Student: The target is a Paenibacillus sequence annotated as a peptide ABC transporter substrate-binding protein: MSTKVHHALEQLKTNGVRITPQRHAILSFLMESMEHPTADEIYRALAPRFPNMSVATVYNNLKVFIEANMVRELTYGDSSSRFDADVSDHYHVVCQQCGKIKDFMYPSLHEVEEAAERATGFKVYGHRLELYGVCQECLAQ

The starting minibinder is: HPMTEDDMFRAIRRALRRVGIPLAIAVVPRTSGGRYLVLVIAMARRRGELRKEPFWVPVDERESPRSFLRVLVRELRRAKRRLRR

The two are predicted to dock like this:
């Protein structure tokens, strides 16, 4: 668990990224968050600790993390980007009738990787997963 | 251009809609060498029980989304028939 933040910081250092207190705080906030915050939300959460930090500074640091493949930028049909520090820590649930997609925040199901190795003989290093069903709005119709 | 994971899930969603399978799980385990192994579990409720019909589709990095979609539709139609029995 705590090794996840440590590993991410070491990967950034390997990519030539200097670890500033601001970068450490932004990355830690994202990795501990169960939500997909906007840059403004990250700024508001961290501003008391970093009074000279601007929203633009937060966004520029997020770009550094995106280039290092530590953060993913998400768009959910509005103009504001949201940011996710773990590309493997949640799944999508898709409504087959209306196409609505919701995040399913759930610990990684590593047992499916082991099952795939046993069933196929392939070496498996990770996975992506989607679930398909019908949302409550479509069920009520 | 090699097929991405996003391309794979887009094809899976399209195949599920085309065949008419509202309940499913799709898993793309990551393997070495640019190969992907896709697991799809088509599901249906029958007499209160959840029935499952899993199948695997190996995908080479050179596989086109159109070719992959064709295989998915074929396998999903087989799965749908088995779910009805």
């Amino acid at each position: 668990m705590s090794t996840k933040v440590h590993h991410a910081l070491e990967q950034l250092k390997t990519n030539g990224v200097r670890i500033t207190p601001q970068r450490h705080a932004i990355l830690s906030f994202l990795m501990e968050s169960m939500e997909h915050p906007t840059a403004d939300e990250i700024y508001r959460a961290l501003a008391p600790r970093f009074p000279n930090m601007s929203v633009a500074t937060v966004y520029n640091n997020l770009k550094v993390f995106i280039e290092a493949n530590m953060v993913r930028e998400l768009t959910y049909g509005d103009s504001s980007s949201r940011f996710d520090a773990d590309v493997s820590d949640h799944y999508h649930v898709v409504c087959q009738q209306c196409g609505k997609i919701k995040d399913f925040m759930y610990p990684s199901l590593h047992e499916v990787e082991e099952a795939a190795e046993r069933a196929t003989g392939f070496k498996v290093y990770g996975h992506r997963l989607e679930l398909y069903g019908v949302c409550q709005e479509c069920l009520a119709q | 251009h090699p097929m991405t994971e996003d391309d794979m899930f887009r094809a899976i969603r399209r195949a599920l809609r085309r065949v008419g399978i509202p309940l499913a799980i799709a898993v793309v385990p990551r393997t070495s060498g640019g190969r992907y192994l896709v697991l799809v579990i088509a599901m249906a409720r029958r007499r209160g029980e959840l029935r499952k019909e899993p199948f695997w589709v190996p995908v080479d990095e050179r596989e086109s989304p159109r070719s992959f979609l064709r295989v998915l539709v074929r396998e999903l139609r087989r799965a749908k028939r088995r779910l009805r029995r």

Where do they meet?

Tutor: The binder's first strand pairs with the target strand spanning Tyr125 to Gly133, while its first helix covers target Arg128, Glu130 and Tyr132. The binder has 85 residues, so higher numbers always belong to the target. Every structure and outcome here is computed, with nothing measured in a lab.

Student: Is Glu5→Val/Leu23→Tyr/Arg30→Glu predicted to bind less well than the start?

Tutor: Yes, it is predicted to bind far less well. In the helix, Glu5 forms a salt bridge with target Arg128, which valine cannot do. On the strand, Leu23 grazes the target and Arg30 rests on Gly126 and His127. The mutant has no reliable pose, so the cause is uncertain.

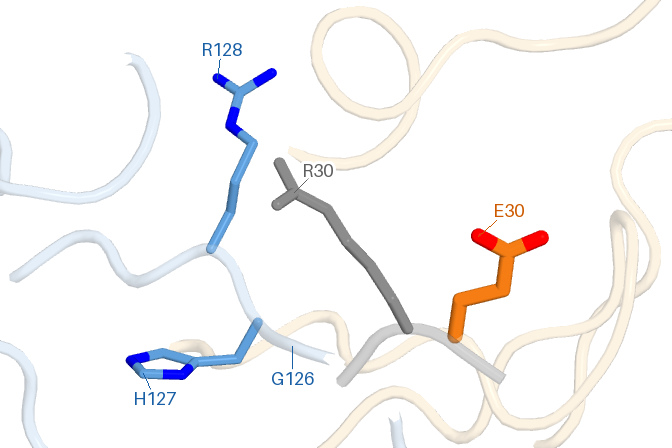
Arg30→Glu is overlaid on the earlier pose near target Gly126, His127 and Arg128, with the old side chain gray, the new orange and the target blue. These views use one predicted model apiece and draw its polar contacts as dashes; the text follows the consensus of the predictions, so the two can differ.

Student: With Ile21→Leu/Arg30→Lys, is the binder expected to hold on more firmly?

Tutor: No, less firmly, by prediction. Loop residue Ile21 originally hydrogen-bonds to target Gln96 through its backbone, and Arg30 pairs with Tyr125 and Gly126. Both mutations are conservative, but the new placement is too uncertain to explain the loss.

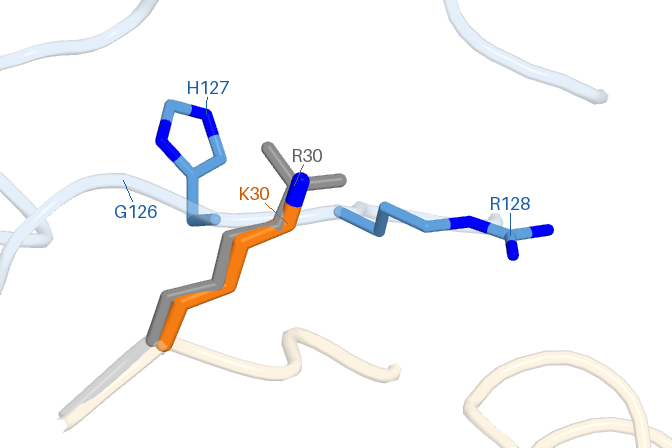
Arg30→Lys is shown beside target Gly126, His127 and Arg128.

Student: Would you expect Leu16→Tyr/Ala26→Asn/Val27→Leu to help engagement?

Tutor: No, it is expected to hinder it greatly. Leu16 and Ala26 lie against target Tyr132, and Val27 against Val112, His127 and Leu129. Larger side chains may crowd these spots, though no dependable pose confirms that.

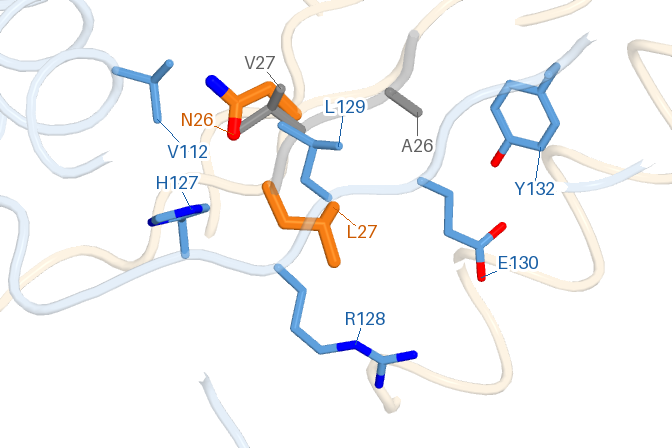
Ala26→Asn/Val27→Leu is overlaid on the earlier pose near target Val112, His127, Leu129 and Tyr132.

Student: How would you rate Val28→Ile/Pro29→Phe?

Tutor: Highly beneficial, by prediction, and it becomes the working design. Ile28 keeps the backbone bond to target Arg128. Where Pro29 touches Ala116 and Val124, Phe29 also reaches Val112, Glu113 and His127. The ring plausibly fills a hollow between the target's helix and strand, outweighing packing lost by Arg13 and Arg30, although neither mutation is tested alone.

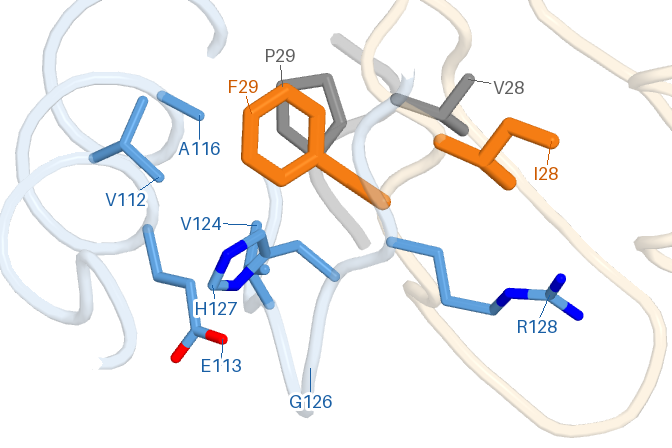
Val28→Ile/Pro29→Phe is shown with target Val112, Glu113, Ala116, Val124, His127 and Arg128.

Student: If Ile28→Val/Phe29→His is made, does predicted binding suffer?

Tutor: Yes, predicted binding suffers badly. Val28 keeps the backbone bond, and His29 touches the same target residues as Phe29. The more polar ring may suit this largely nonpolar patch poorly, but the smaller residue 28 could also matter.

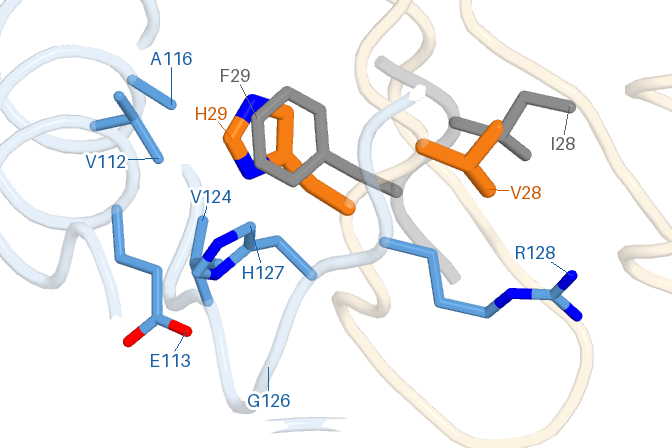
Ile28→Val/Phe29→His appears with target Val112, Ala116, Val124, His127 and Arg128.

Student: Does Ala24→Arg/Phe29→Asn retain less predicted affinity than the working design?

Tutor: Yes, its computed affinity is much lower. Arg24 adds a hydrogen bond to target Gln96, but Asn29 touches only Val124, and binder Pro22 loses its backbone bond to Gly133. A small amide probably cannot replace the ring's packing.

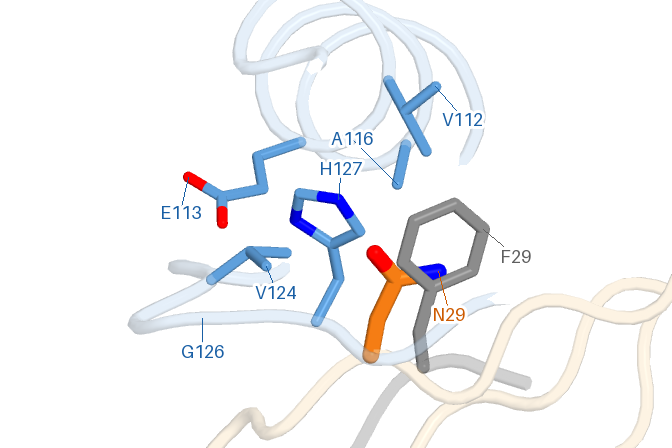
Phe29→Asn is shown among target Val112, Ala116, Val124 and His127.

Student: Is Glu5→Asn/Arg13→Lys expected to bind less well?

Tutor: Yes, it is predicted to bind much less well. Neutral Asn5 still touches target Arg128 but forfeits the salt bridge, which may be the cost. Further along the helix, Lys13 meets Tyr132, whereas Arg13 meets Val94.

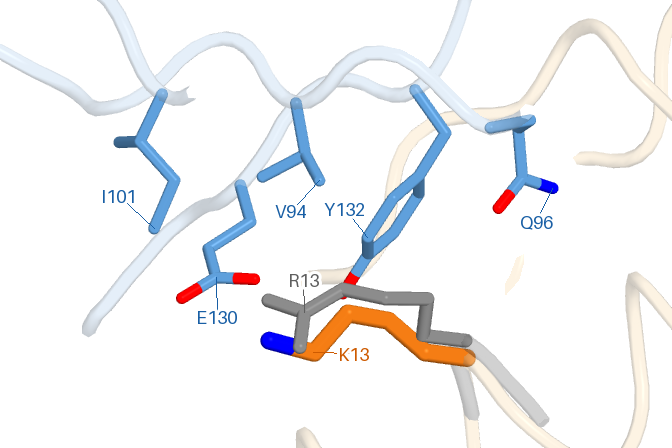
Arg13→Lys is shown with target Val94, Glu130 and Tyr132.

Student: Is Leu16→Phe/Ser32→Val predicted to give a firmer hold?

Tutor: No, the modelled hold is looser. Phe16 touches target Gln96 as well as Tyr132, and Val32 settles against Tyr125, which serine only brushes. However, Pro22 loses its bond to Gly133, and binder Arg30 sits near the likewise positive Arg128, perhaps cancelling those gains.

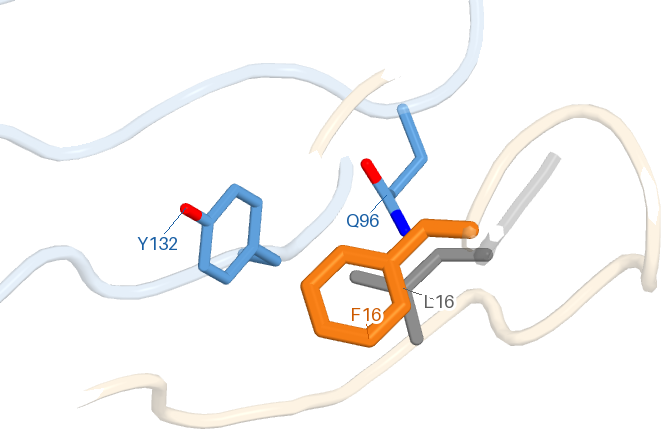
Leu16→Phe appears beside target Gln96 and Tyr132.

Student: Would you expect Pro22→Arg/Phe29→His to help?

Tutor: No, it is expected to hinder engagement. Arg22 keeps the backbone bond to target Gly133 and reaches Val134, but His29 retains only Ala116 and Val124. This again suggests that histidine suits the hollow less well.

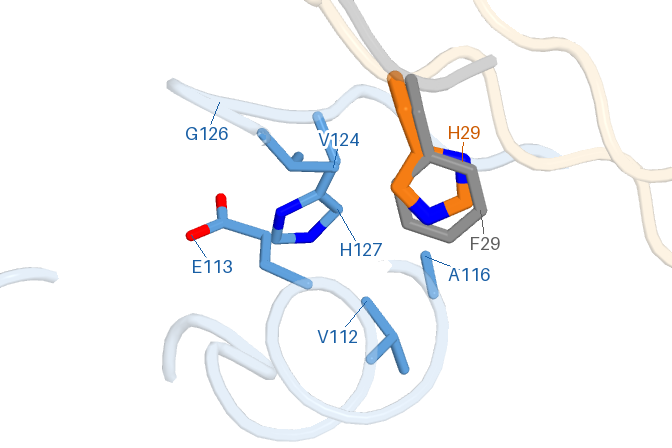
Phe29→His is shown among target Val112, Ala116, Val124 and His127.

Student: How would you rate Phe9→Asp/Leu16→Trp?

Tutor: Very harmful, the prediction says. Phe9 covers target Arg128, Leu129 and Glu130, while Leu16 leans on Tyr132. Aspartate would trade that cover for a negative charge near Glu130, and tryptophan may be too bulky. Without a trustworthy pose, both are conjectures.

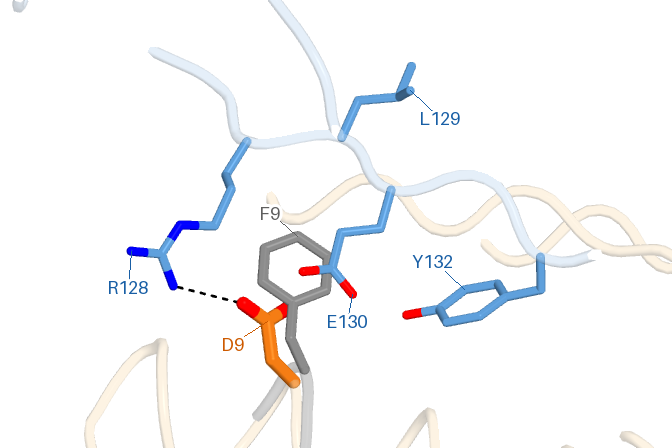
Phe9→Asp is shown with target Arg128, Leu129, Glu130 and Tyr132.

Student: If Pro22→Leu/Thr31→Leu/Ser32→Arg is made, does modelled binding suffer?

Tutor: No, predicted binding improves, and this becomes the working design. Leu22 keeps the bond to target Gly133 and adds Val134. Leu31 reaches Val124 as well as Phe122, and Arg32 lies along Tyr125 and hydrogen-bonds to it. Both ends of the binder strand gain contacts, so the credit cannot be assigned.

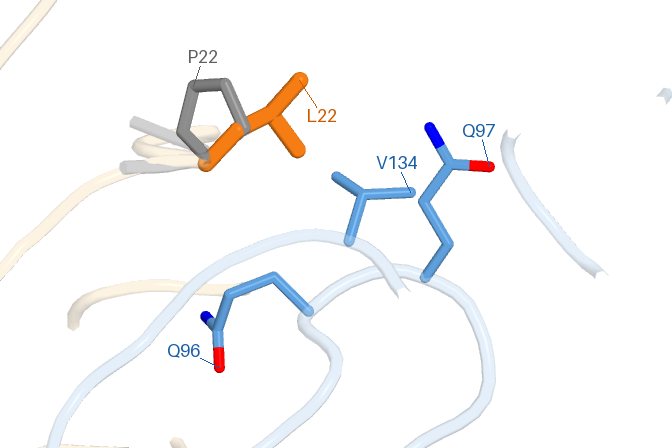
Pro22→Leu appears near target Gln96, Gln97 and Val134.

Student: Does Ala24→Met/Leu37→Tyr retain less predicted affinity?

Tutor: Yes, far less, as computed. Met24 still meets target Tyr132, and Tyr37, on the second strand, still meets Thr120 and Phe122. Leu16 gains contact with Gln96, but Leu22 loses its bond to Gly133, so added bulk may disturb the strand pairing.

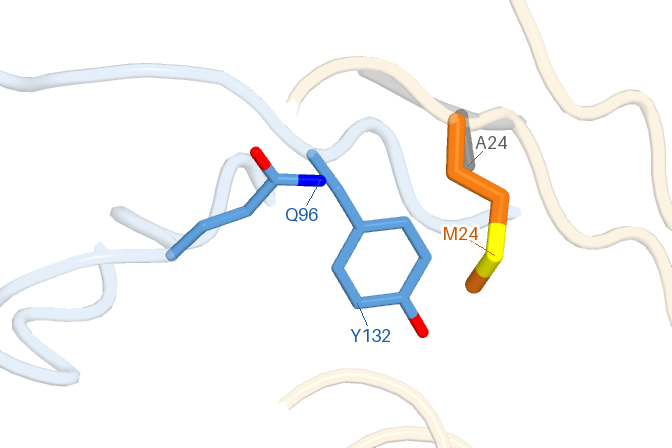
Ala24→Met is shown beside target Gln96 and Tyr132.

Student: Is Arg17→Glu/Leu23→Met expected to bind less well than the working design?

Tutor: Yes, its predicted binding is weaker. Arg17 donates a hydrogen bond to the backbone of target Gln96, which glutamate's side chain cannot, and residue 23 stays peripheral. That loss may outweigh new contacts from binder Arg10 and Arg13 to target Thr75 and Tyr132.

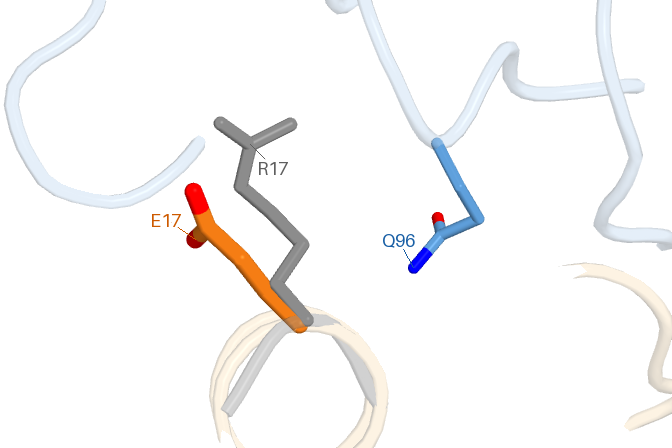
Arg17→Glu is shown by target Gln96, with the old binder overlaid on the new pose.

Student: With Ala24→Phe/Arg30→Leu, is the binder expected to grip more firmly?

Tutor: No, much less firmly, by prediction. Ala24 pairs with target Tyr132, and Arg30 with Tyr125 and Gly126. A ring may not fit at position 24, but the mutant cannot be placed reliably.

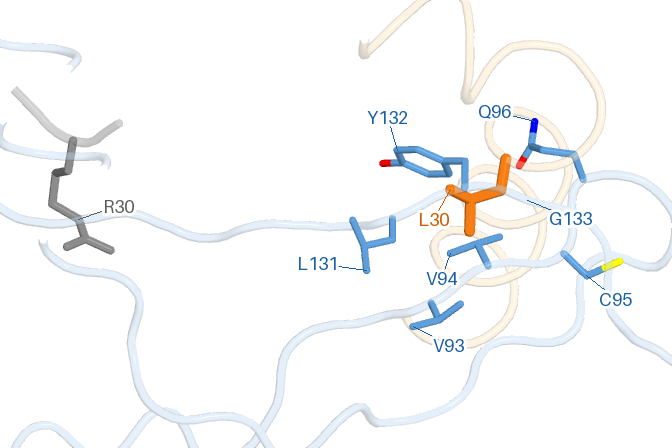
Arg30→Leu is overlaid on the earlier pose, with target Val94, Gln96, Leu131 and Tyr132 drawn.

Student: Would you expect Glu5→Tyr/Arg30→Lys to help engagement?

Tutor: No, poorer engagement is expected. Lys30 preserves arginine's contacts and Tyr5 still touches target Arg128, but the salt bridges from binder positions 5 and 6 both disappear, a likely reason for the decline.

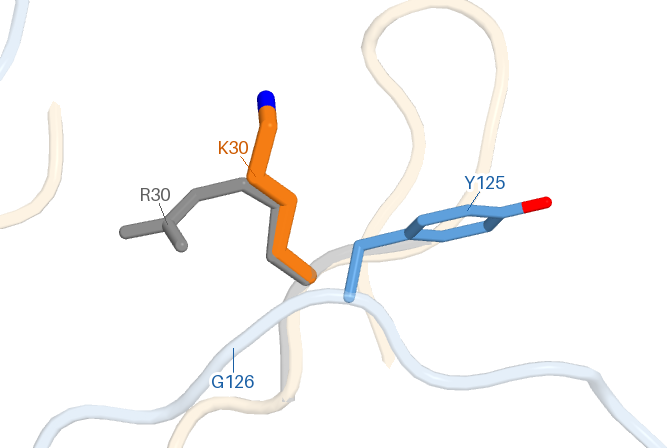
Arg30→Lys is shown by target Tyr125 and Gly126, with the old binder overlaid on the new pose.

Student: How would you rate Ala24→Val/Arg30→Lys?

Tutor: Harmful, by prediction. Both positions keep their partners, while binder Arg13 and Leu16 gain contact with target Tyr132 and Gln96, respectively. The contacts do not explain this result.

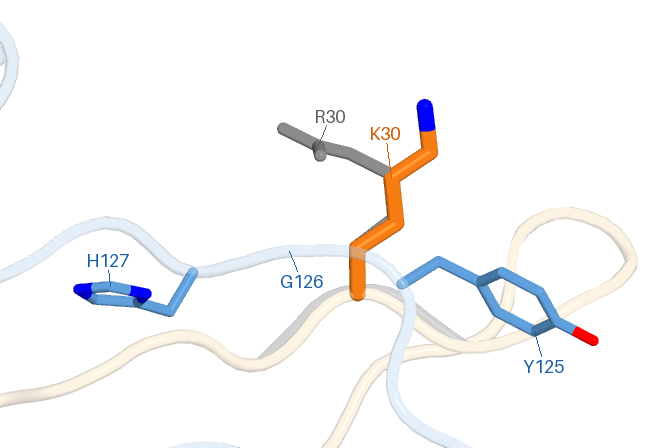
Arg30→Lys appears beside target Tyr125, Gly126 and His127.

Student: Which design comes out best overall?

Tutor: The one carrying Pro22→Leu/Val28→Ile/Pro29→Phe/Thr31→Leu/Ser32→Arg. Its interface is confidently modelled, and it is predicted to bind far better than the start: HPMTEDDMFRAIRRALRRVGILLAIAVIFRLRGGRYLVLVIAMARRRGELRKEPFWVPVDERESPRSFLRVLVRELRRAKRRLRR

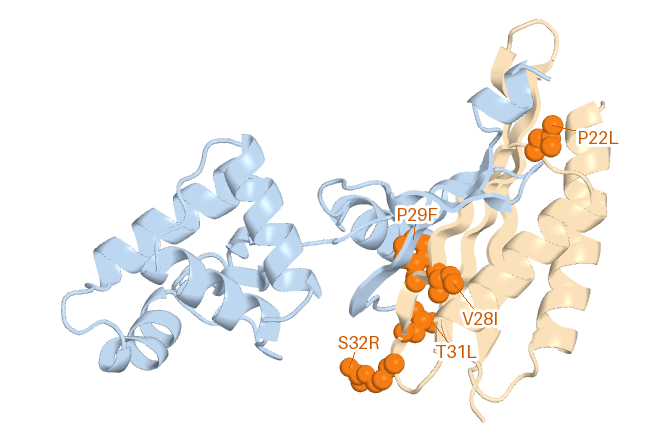
The final complex shows the target in pale blue and the binder in pale orange, with mutated side chains as orange spheres.

Student: What does this target want from a binder?

Tutor: The predictions favor unbroken backbone pairing along target Tyr125 to Gly133, supported by nonpolar side chains. That means Phe29, alongside Ile28, reaching between the target's helix and strand, Leu22 against Val134, and Leu31 against Phe122 and Val124, with Arg32 bonding to Tyr125. On the binder helix, they favor acids at 5 and 6 facing Arg128, an aromatic Phe9, a moderately sized Leu16, and a hydrogen-bond donor at 17.

They disfavor polar residues at 29, anything bigger than alanine at 24, aromatics at 16, and replacing Glu5 or Arg30. Since every mutant combines mutations, each of these preferences remains an inference.